# Tuning a minibinder against the molybdopterin synthase sulfur carrier subunit

The target is the molybdopterin synthase sulfur carrier subunit.

Target sequence: MTQPPQTFQIHYFAAASSYTQRETESLPAPTTLSRLFPILEDKYPGIRERVLSSCSVALGGEYVDVDLDSGEGEGEGKDTVIAPGDEVAIIPPVSSG

Starting binder: NNPNSSASERRYRIFVKFVRNKLERTGDKEEVIALMEEYMRILRRRGEYDLYRRLLKLMEEIQ

Computed backbone of the complex, before any changes:
């Protein structure tokens, strides 16, 4: 039995878009919030320190109120599944020039 | 040429849902307004005036 490719869409805003050179891309699904940042780091080396450490994350338009980058606080909603067809947003804080 | 206008609308809707939810959950109006202002600059630069006007109206409601 074959399945069609399953992906979720991730949207990069502001500095995240500058770092990745993309506004939107598709990534393999299903996955989880706990796996998201390591996946992004593997694809974009340095992104955890340079962008993700201070960003907000939204899943399906809902603000994710979990510290995804601390390396502590296991089980704090990190089990949340990102399903095929879901949308995630990476929204860094604003840095005025 | 027709840029990905449906993609622009989708990104906008996700952003708006996020800022409304974040404001409701955290009460951090200052941060939410700053995020909205940066996105408004991008929308204006890209000529997305309908989305810009919609976001401006939302920001006024929050303030």

All structures and binding outcomes here are computed predictions, not measurements.

## N1S and R25K

N1S with R25K in the binder is expected to raise affinity for the target. On helix 1, R25 forms a salt bridge with target D65, whereas K25 rests against target Y63. Binder I42 also gains contact with target A14. Loop position 1 has no lasting contact either way, so K25 is the likelier contributor, though the swaps are not tested separately. This mutant becomes the running best.

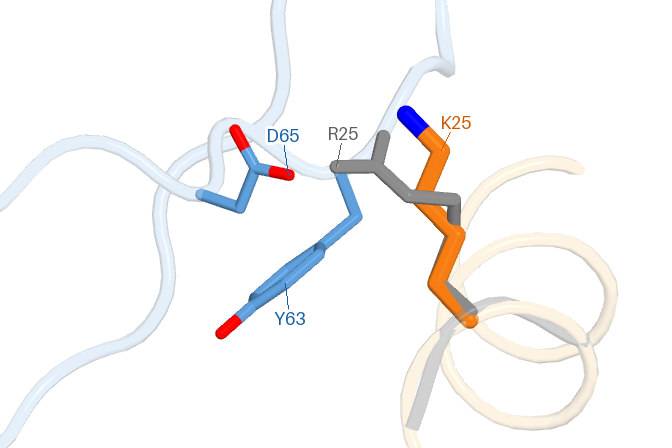
R25K near target Y63 and D65, with the old side chain gray, the new one orange and target residues blue. Only one of the repeated predictions is pictured each time, with dashes for its possible hydrogen bonds; the text goes by what most predictions agree on, which may be fewer bonds.

## A34D

The A34D variant's predicted binding parallels the running best, which stays unchanged. Both side chains touch target V94 from helix 2. Binder N21 loses its hydrogen bond to target E62, apparently at little cost.

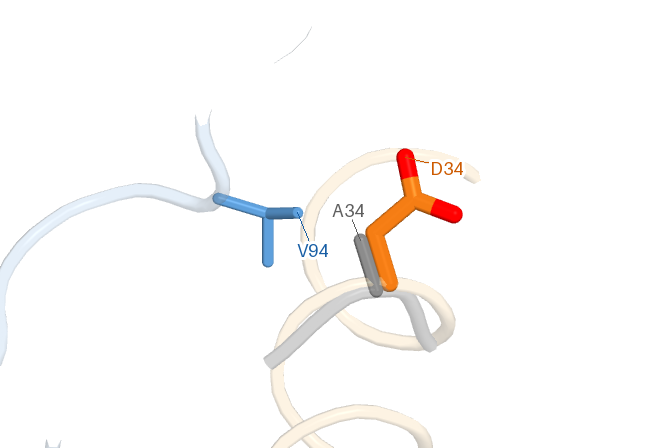
A34D beside target V94.

## I14V and K22G

I14V with K22G presumably makes the binder inferior to the running best in modelled binding. The smaller V14 keeps touching target E87 but leaves target H11. Glycine gives up K22's hydrogen bond to target S56 and its contact with target Y63, and may also loosen helix 1. Binder R11, K17 and N21 lose hydrogen bonds too. Neither swap is kept.

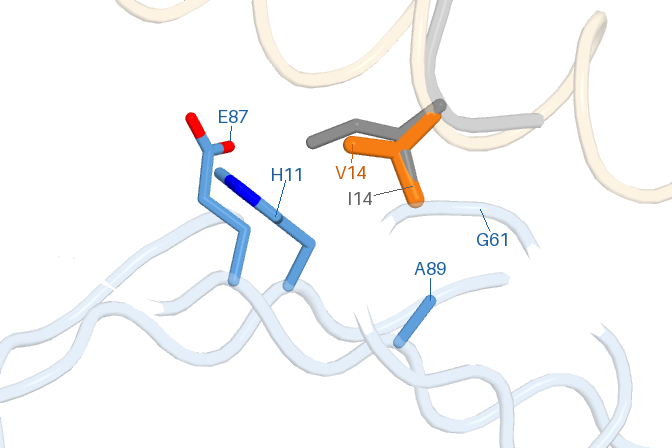
I14V among target H11, G61, E87 and A89.

## R10H and Y39W

R10H and Y39W are predicted to make the binder bind worse, and are discarded. Histidine replaces R10's salt bridge to target E87 with a hydrogen bond, while W39 meets target F13 as tyrosine does. Binder N21's hydrogen bond to target E62 disappears. These changes do not single out a cause.

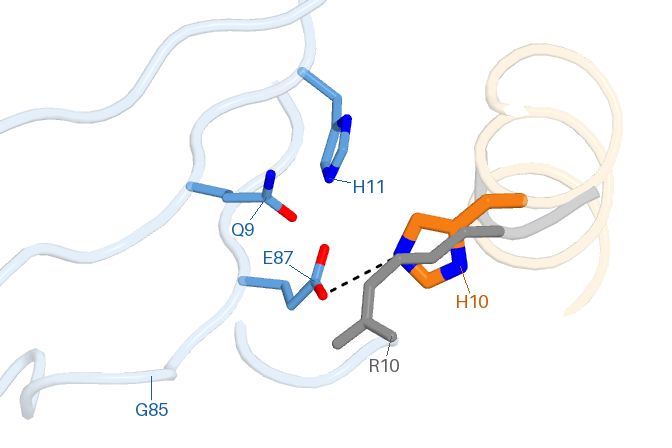
R10H with target Q9, H11, G85 and E87.

## K22V

Given K22V, computed binding to the target drops, so lysine stays. Valine still touches target Y63, but its side chain cannot hydrogen-bond to target S56. Binder K25 and T26 also leave Y63, and binder N21 loses its bond to target E62. This single swap suggests that lysine's reach and polar tip help organize the patch.

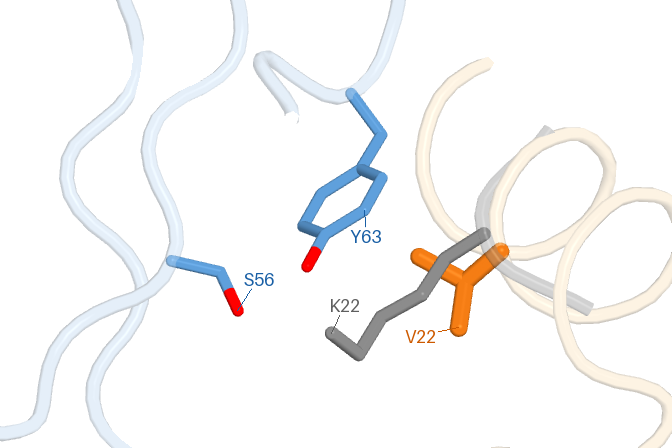
K22V beside target S56 and Y63.

## R11V and K25A

R11V with K25A is expected to lower affinity sharply. From helix 1, R11 hydrogen-bonds to target T24 and the backbone of target Y12 and E23. Valine keeps only the packing against target H11 and F13, while A25 lets go of target Y63. Binder I14, K17 and F18 also lose interactions, although L35 gains contact with target V94. The missing polar network plausibly contributes, and both swaps are dropped.

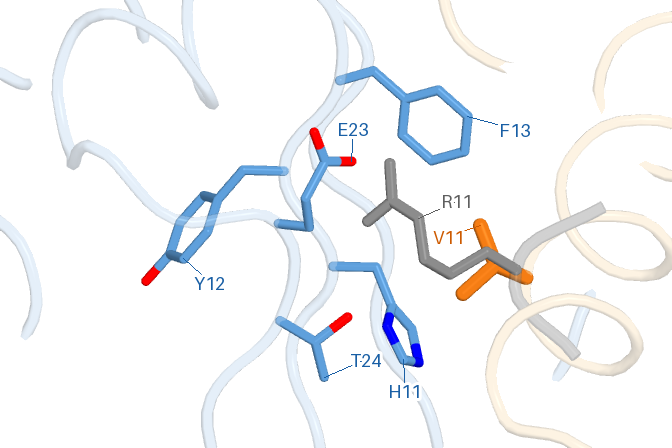
R11V with target H11, Y12, F13, E23 and T24.

## N21W and K22Y

The N21W and K22Y mutant falls far short of the running best in predicted binding and is set aside. W21 leans on target Y63 but lacks asparagine's hydrogen bonds to that residue's backbone and to target E62. Y22 holds none of lysine's contacts. Binder E31 picks up target P93, V94 and S95 while other helix 1 contacts vanish, suggesting that the bulky rings shift the binder.

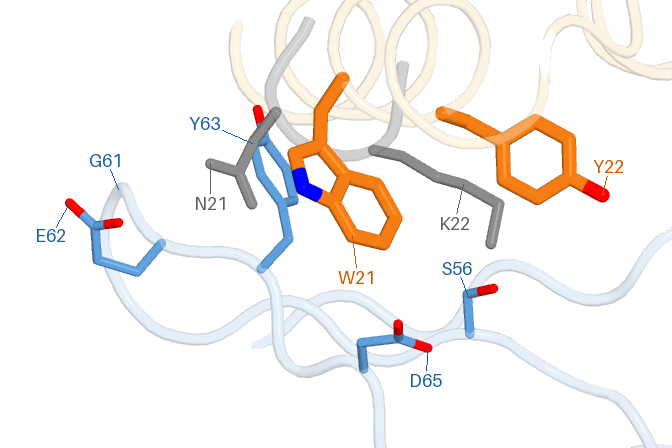
N21W and K22Y near target S56, G61, E62, Y63 and D65.

## I14R and E30R

In modelled binding, I14R with E30R makes the binder far inferior to the running best, and neither is kept. I14 ordinarily lies against target H11 and E87, while E30 on helix 2 has no stable target partner. The mutant cannot be placed reliably on the target, so contacts cannot explain the result.

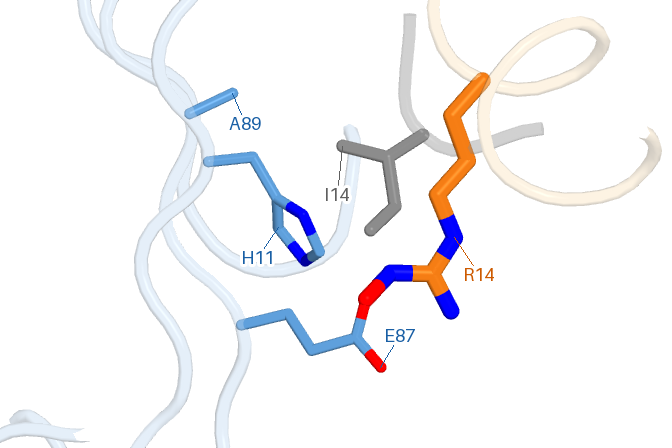
I14R with target H11, E87 and A89.

## I14L and K25W

The prediction for I14L with K25W is weaker binding, so the running best stands. L14 retains the contacts with target H11 and E87, and W25 retains that with target Y63. With the partners unchanged, the reason for the decline is unclear.

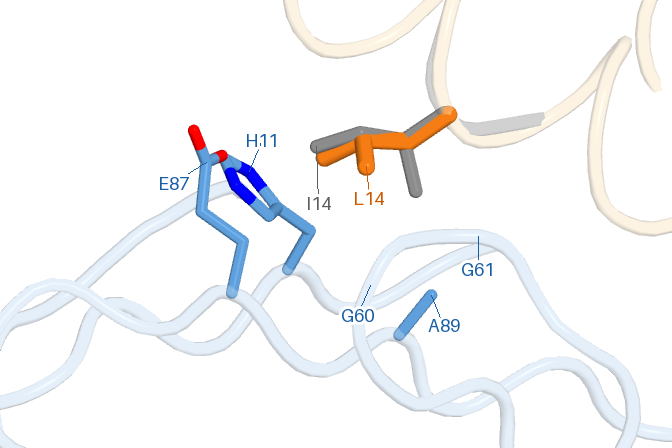
I14L among target H11, G60, G61, E87 and A89.

## N21S

With N21S, predicted binding rises. Serine preserves asparagine's hydrogen bonds to target E62 and the target Y63 backbone, and adds close contact with Y63. A shorter polar side chain may let helix 1 settle more snugly against this target loop. The swap joins the running best.

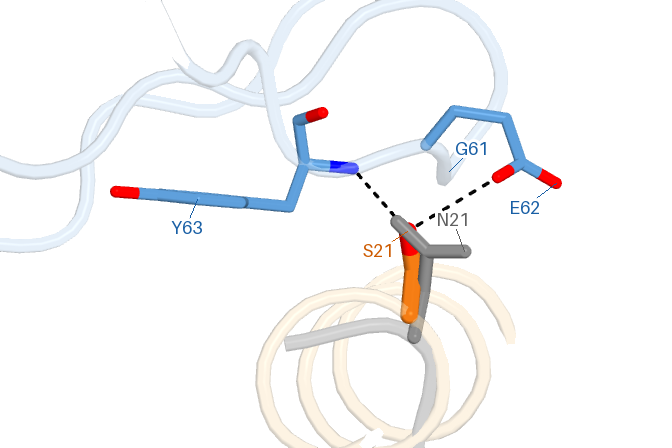
N21S beside target G61, E62 and Y63.

## F15W and F18A

F15W with F18A is expected to raise affinity. On helix 1, F15 touches target F13, and the larger W15 reaches target I91 as well. F18 lies across target S56, A58, Y63 and I91, an area alanine only grazes. Binder K25 gains a salt bridge to target E62, while K17 loses its hydrogen bond to the target G60 backbone. Shrinking one side chain may make room for the other, but neither swap is tested alone. Both are carried forward.

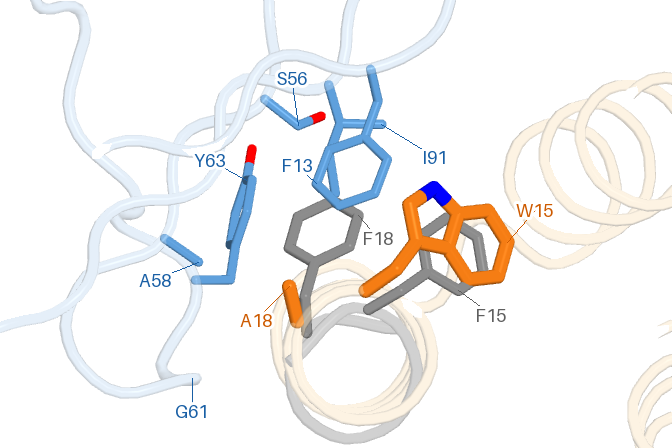
F15W and F18A with target F13, S56, A58, G61, Y63 and I91.

## R11L and W15L

The R11L and W15L variant's computed binding greatly underperforms the running best. L11 touches only target H11, forfeiting arginine's hydrogen bonds and its salt bridge to target E23. L15 keeps target I91 but loses target F13, and binder L35 leaves target V94. Polar anchoring and aromatic packing both appear to suffer, and the mutant is discarded.

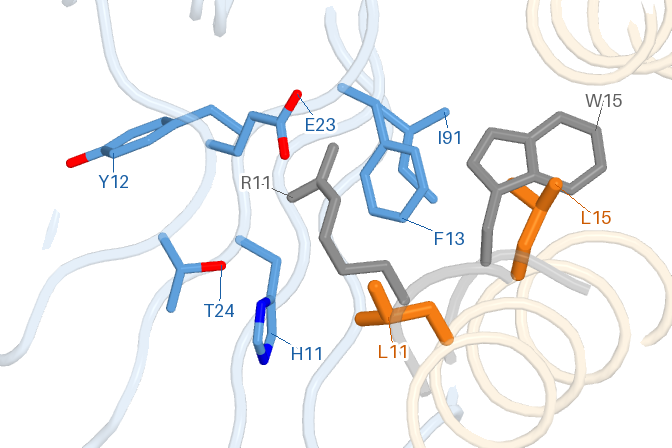
R11L and W15L with target H11, Y12, F13, E23, T24 and I91.

## R11P and W15F

R11P with W15F is predicted to leave the binder inferior to the running best, so neither stays. F15 still meets target F13 and I91. Proline touches target F13 but supplies none of arginine's polar bonds, a plausible source of the loss. Binder K22 gains a hydrogen bond to target Y63, while L35 slips off target V94.

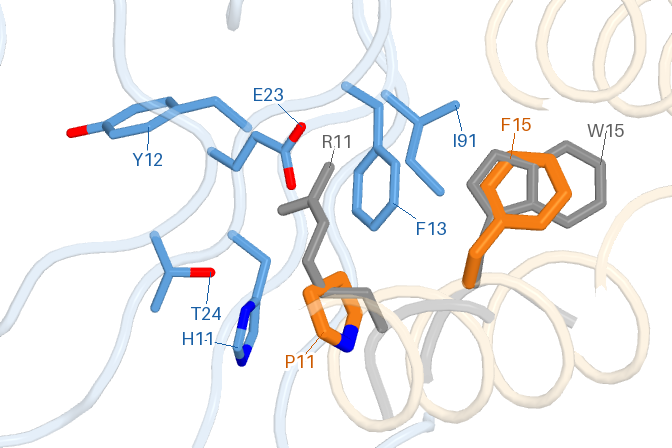
R11P and W15F with target H11, Y12, F13, E23, T24 and I91.

## R10T and R46Q

With R10T and R46Q, the binder is modelled to bind about as well as before. T10 gives up the salt bridge to target E87, and Q46 on helix 2 trades the bridge to target E23 for a hydrogen bond. Binder I14 gains contact with E87. Neither bridge seems essential, but the running best is unchanged.

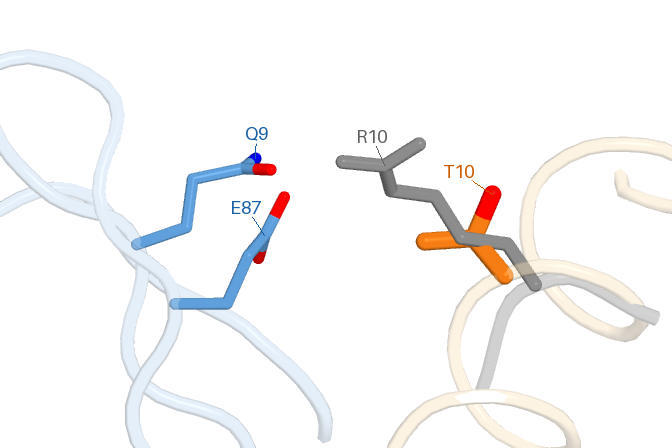
R10T near target Q9 and E87.

## L35I

Given L35I, expected binding drops. Leucine on helix 2 nestles against target I91 and V94, whereas isoleucine only brushes them and target P92. Branching nearer the backbone probably fits this hydrophobic patch less well, so leucine stays.

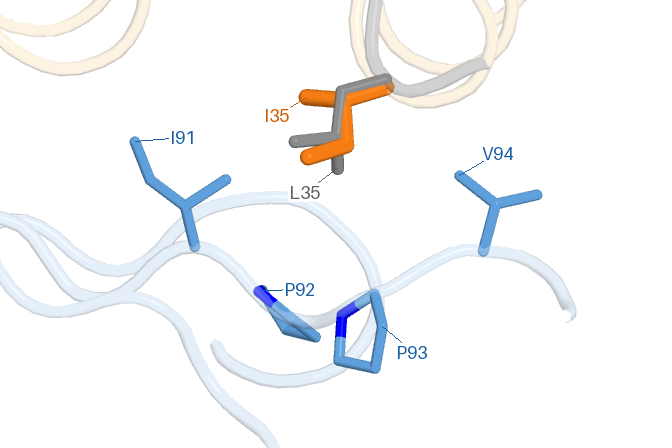
L35I beside target I91, P92, P93 and V94.

## R46E

R46E in the binder is expected to leave affinity essentially intact. The salt bridge to target E23 gives way to neighbouring negative charges, and binder I14 gains contact with target E87. Tolerance of a charge reversal suggests that this bridge contributes little. The running best keeps R46.

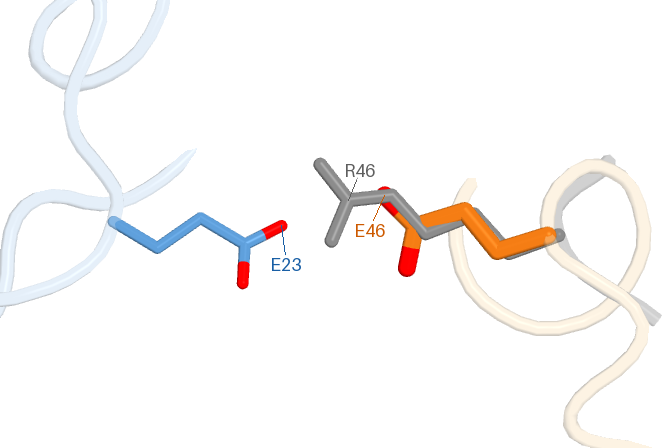
R46E beside target E23.

## K17Y and E38W

The K17Y and E38W mutant underperforms the running best in predicted binding and is not kept. Y17 touches target G61 as lysine does. On helix 2, W38 keeps glutamate's contact with target V94 and adds target F13 and A14, but binder I42 loses A14. The ring may simply displace a useful neighbour, though either swap could be responsible.

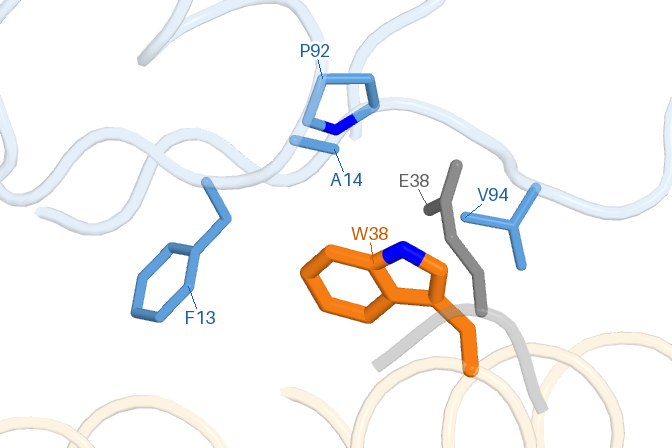
E38W among target F13, A14, P92 and V94.

## R11H and E38I

R11H with E38I makes the binder far inferior to the running best in computed binding, and both are dropped. The new histidine touches target H11, F13 and E23 without arginine's hydrogen bonds or salt bridge. I38 retains contact with target V94, so position 11 is the likelier cause.

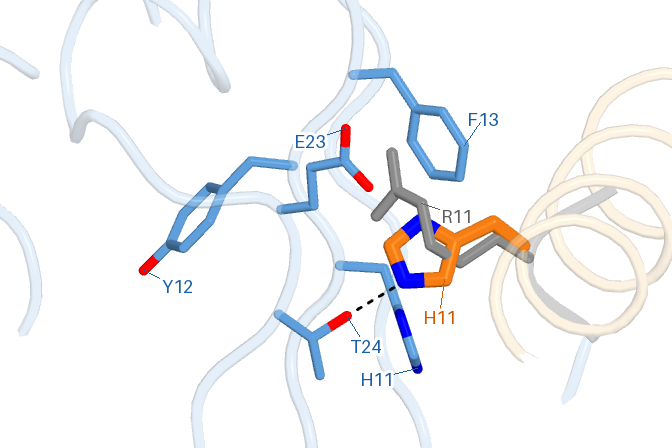
Binder swap R11H with target H11, Y12, F13, E23 and T24.

## What the target wants from a binder

The overall best design carries N1S, F15W, F18A, N21S and R25K. It is predicted to bind far better than the starting binder, with a confidently modelled interface.

Final binder: SNPNSSASERRYRIWVKAVRSKLEKTGDKEEVIALMEEYMRILRRRGEYDLYRRLLKLMEEIQ

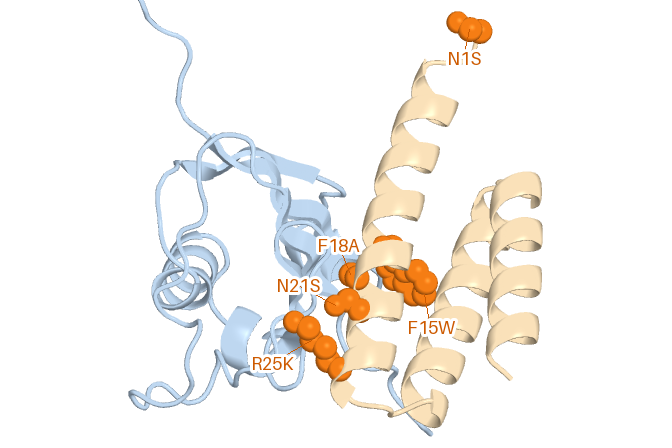
The final complex, with the target pale blue, the binder pale orange and side chains that differ from the start as orange spheres.

On binder helix 1, the predictions favor arginine at 11, reaching target E23, T24 and the Y12 backbone. Every mutant replacing it fares worse, although each carries a second swap. With the same caveat, they favor isoleucine at 14 against target H11. Tryptophan at 15, over target F13 and I91, does well paired with alanine at 18. Around target S56, E62 and Y63, the preference is for a small polar serine at 21 and long, charged lysines at 22 and 25.

On binder helix 2, the predictions favor leucine at 35 against target I91 and V94, while position 34 accepts aspartate and position 46 tolerates either charge. They argue against stripping polar bonds from binder positions 11 and 22, placing bulky rings at 21 and 22 together, or assuming that isoleucine can stand in for leucine at 35.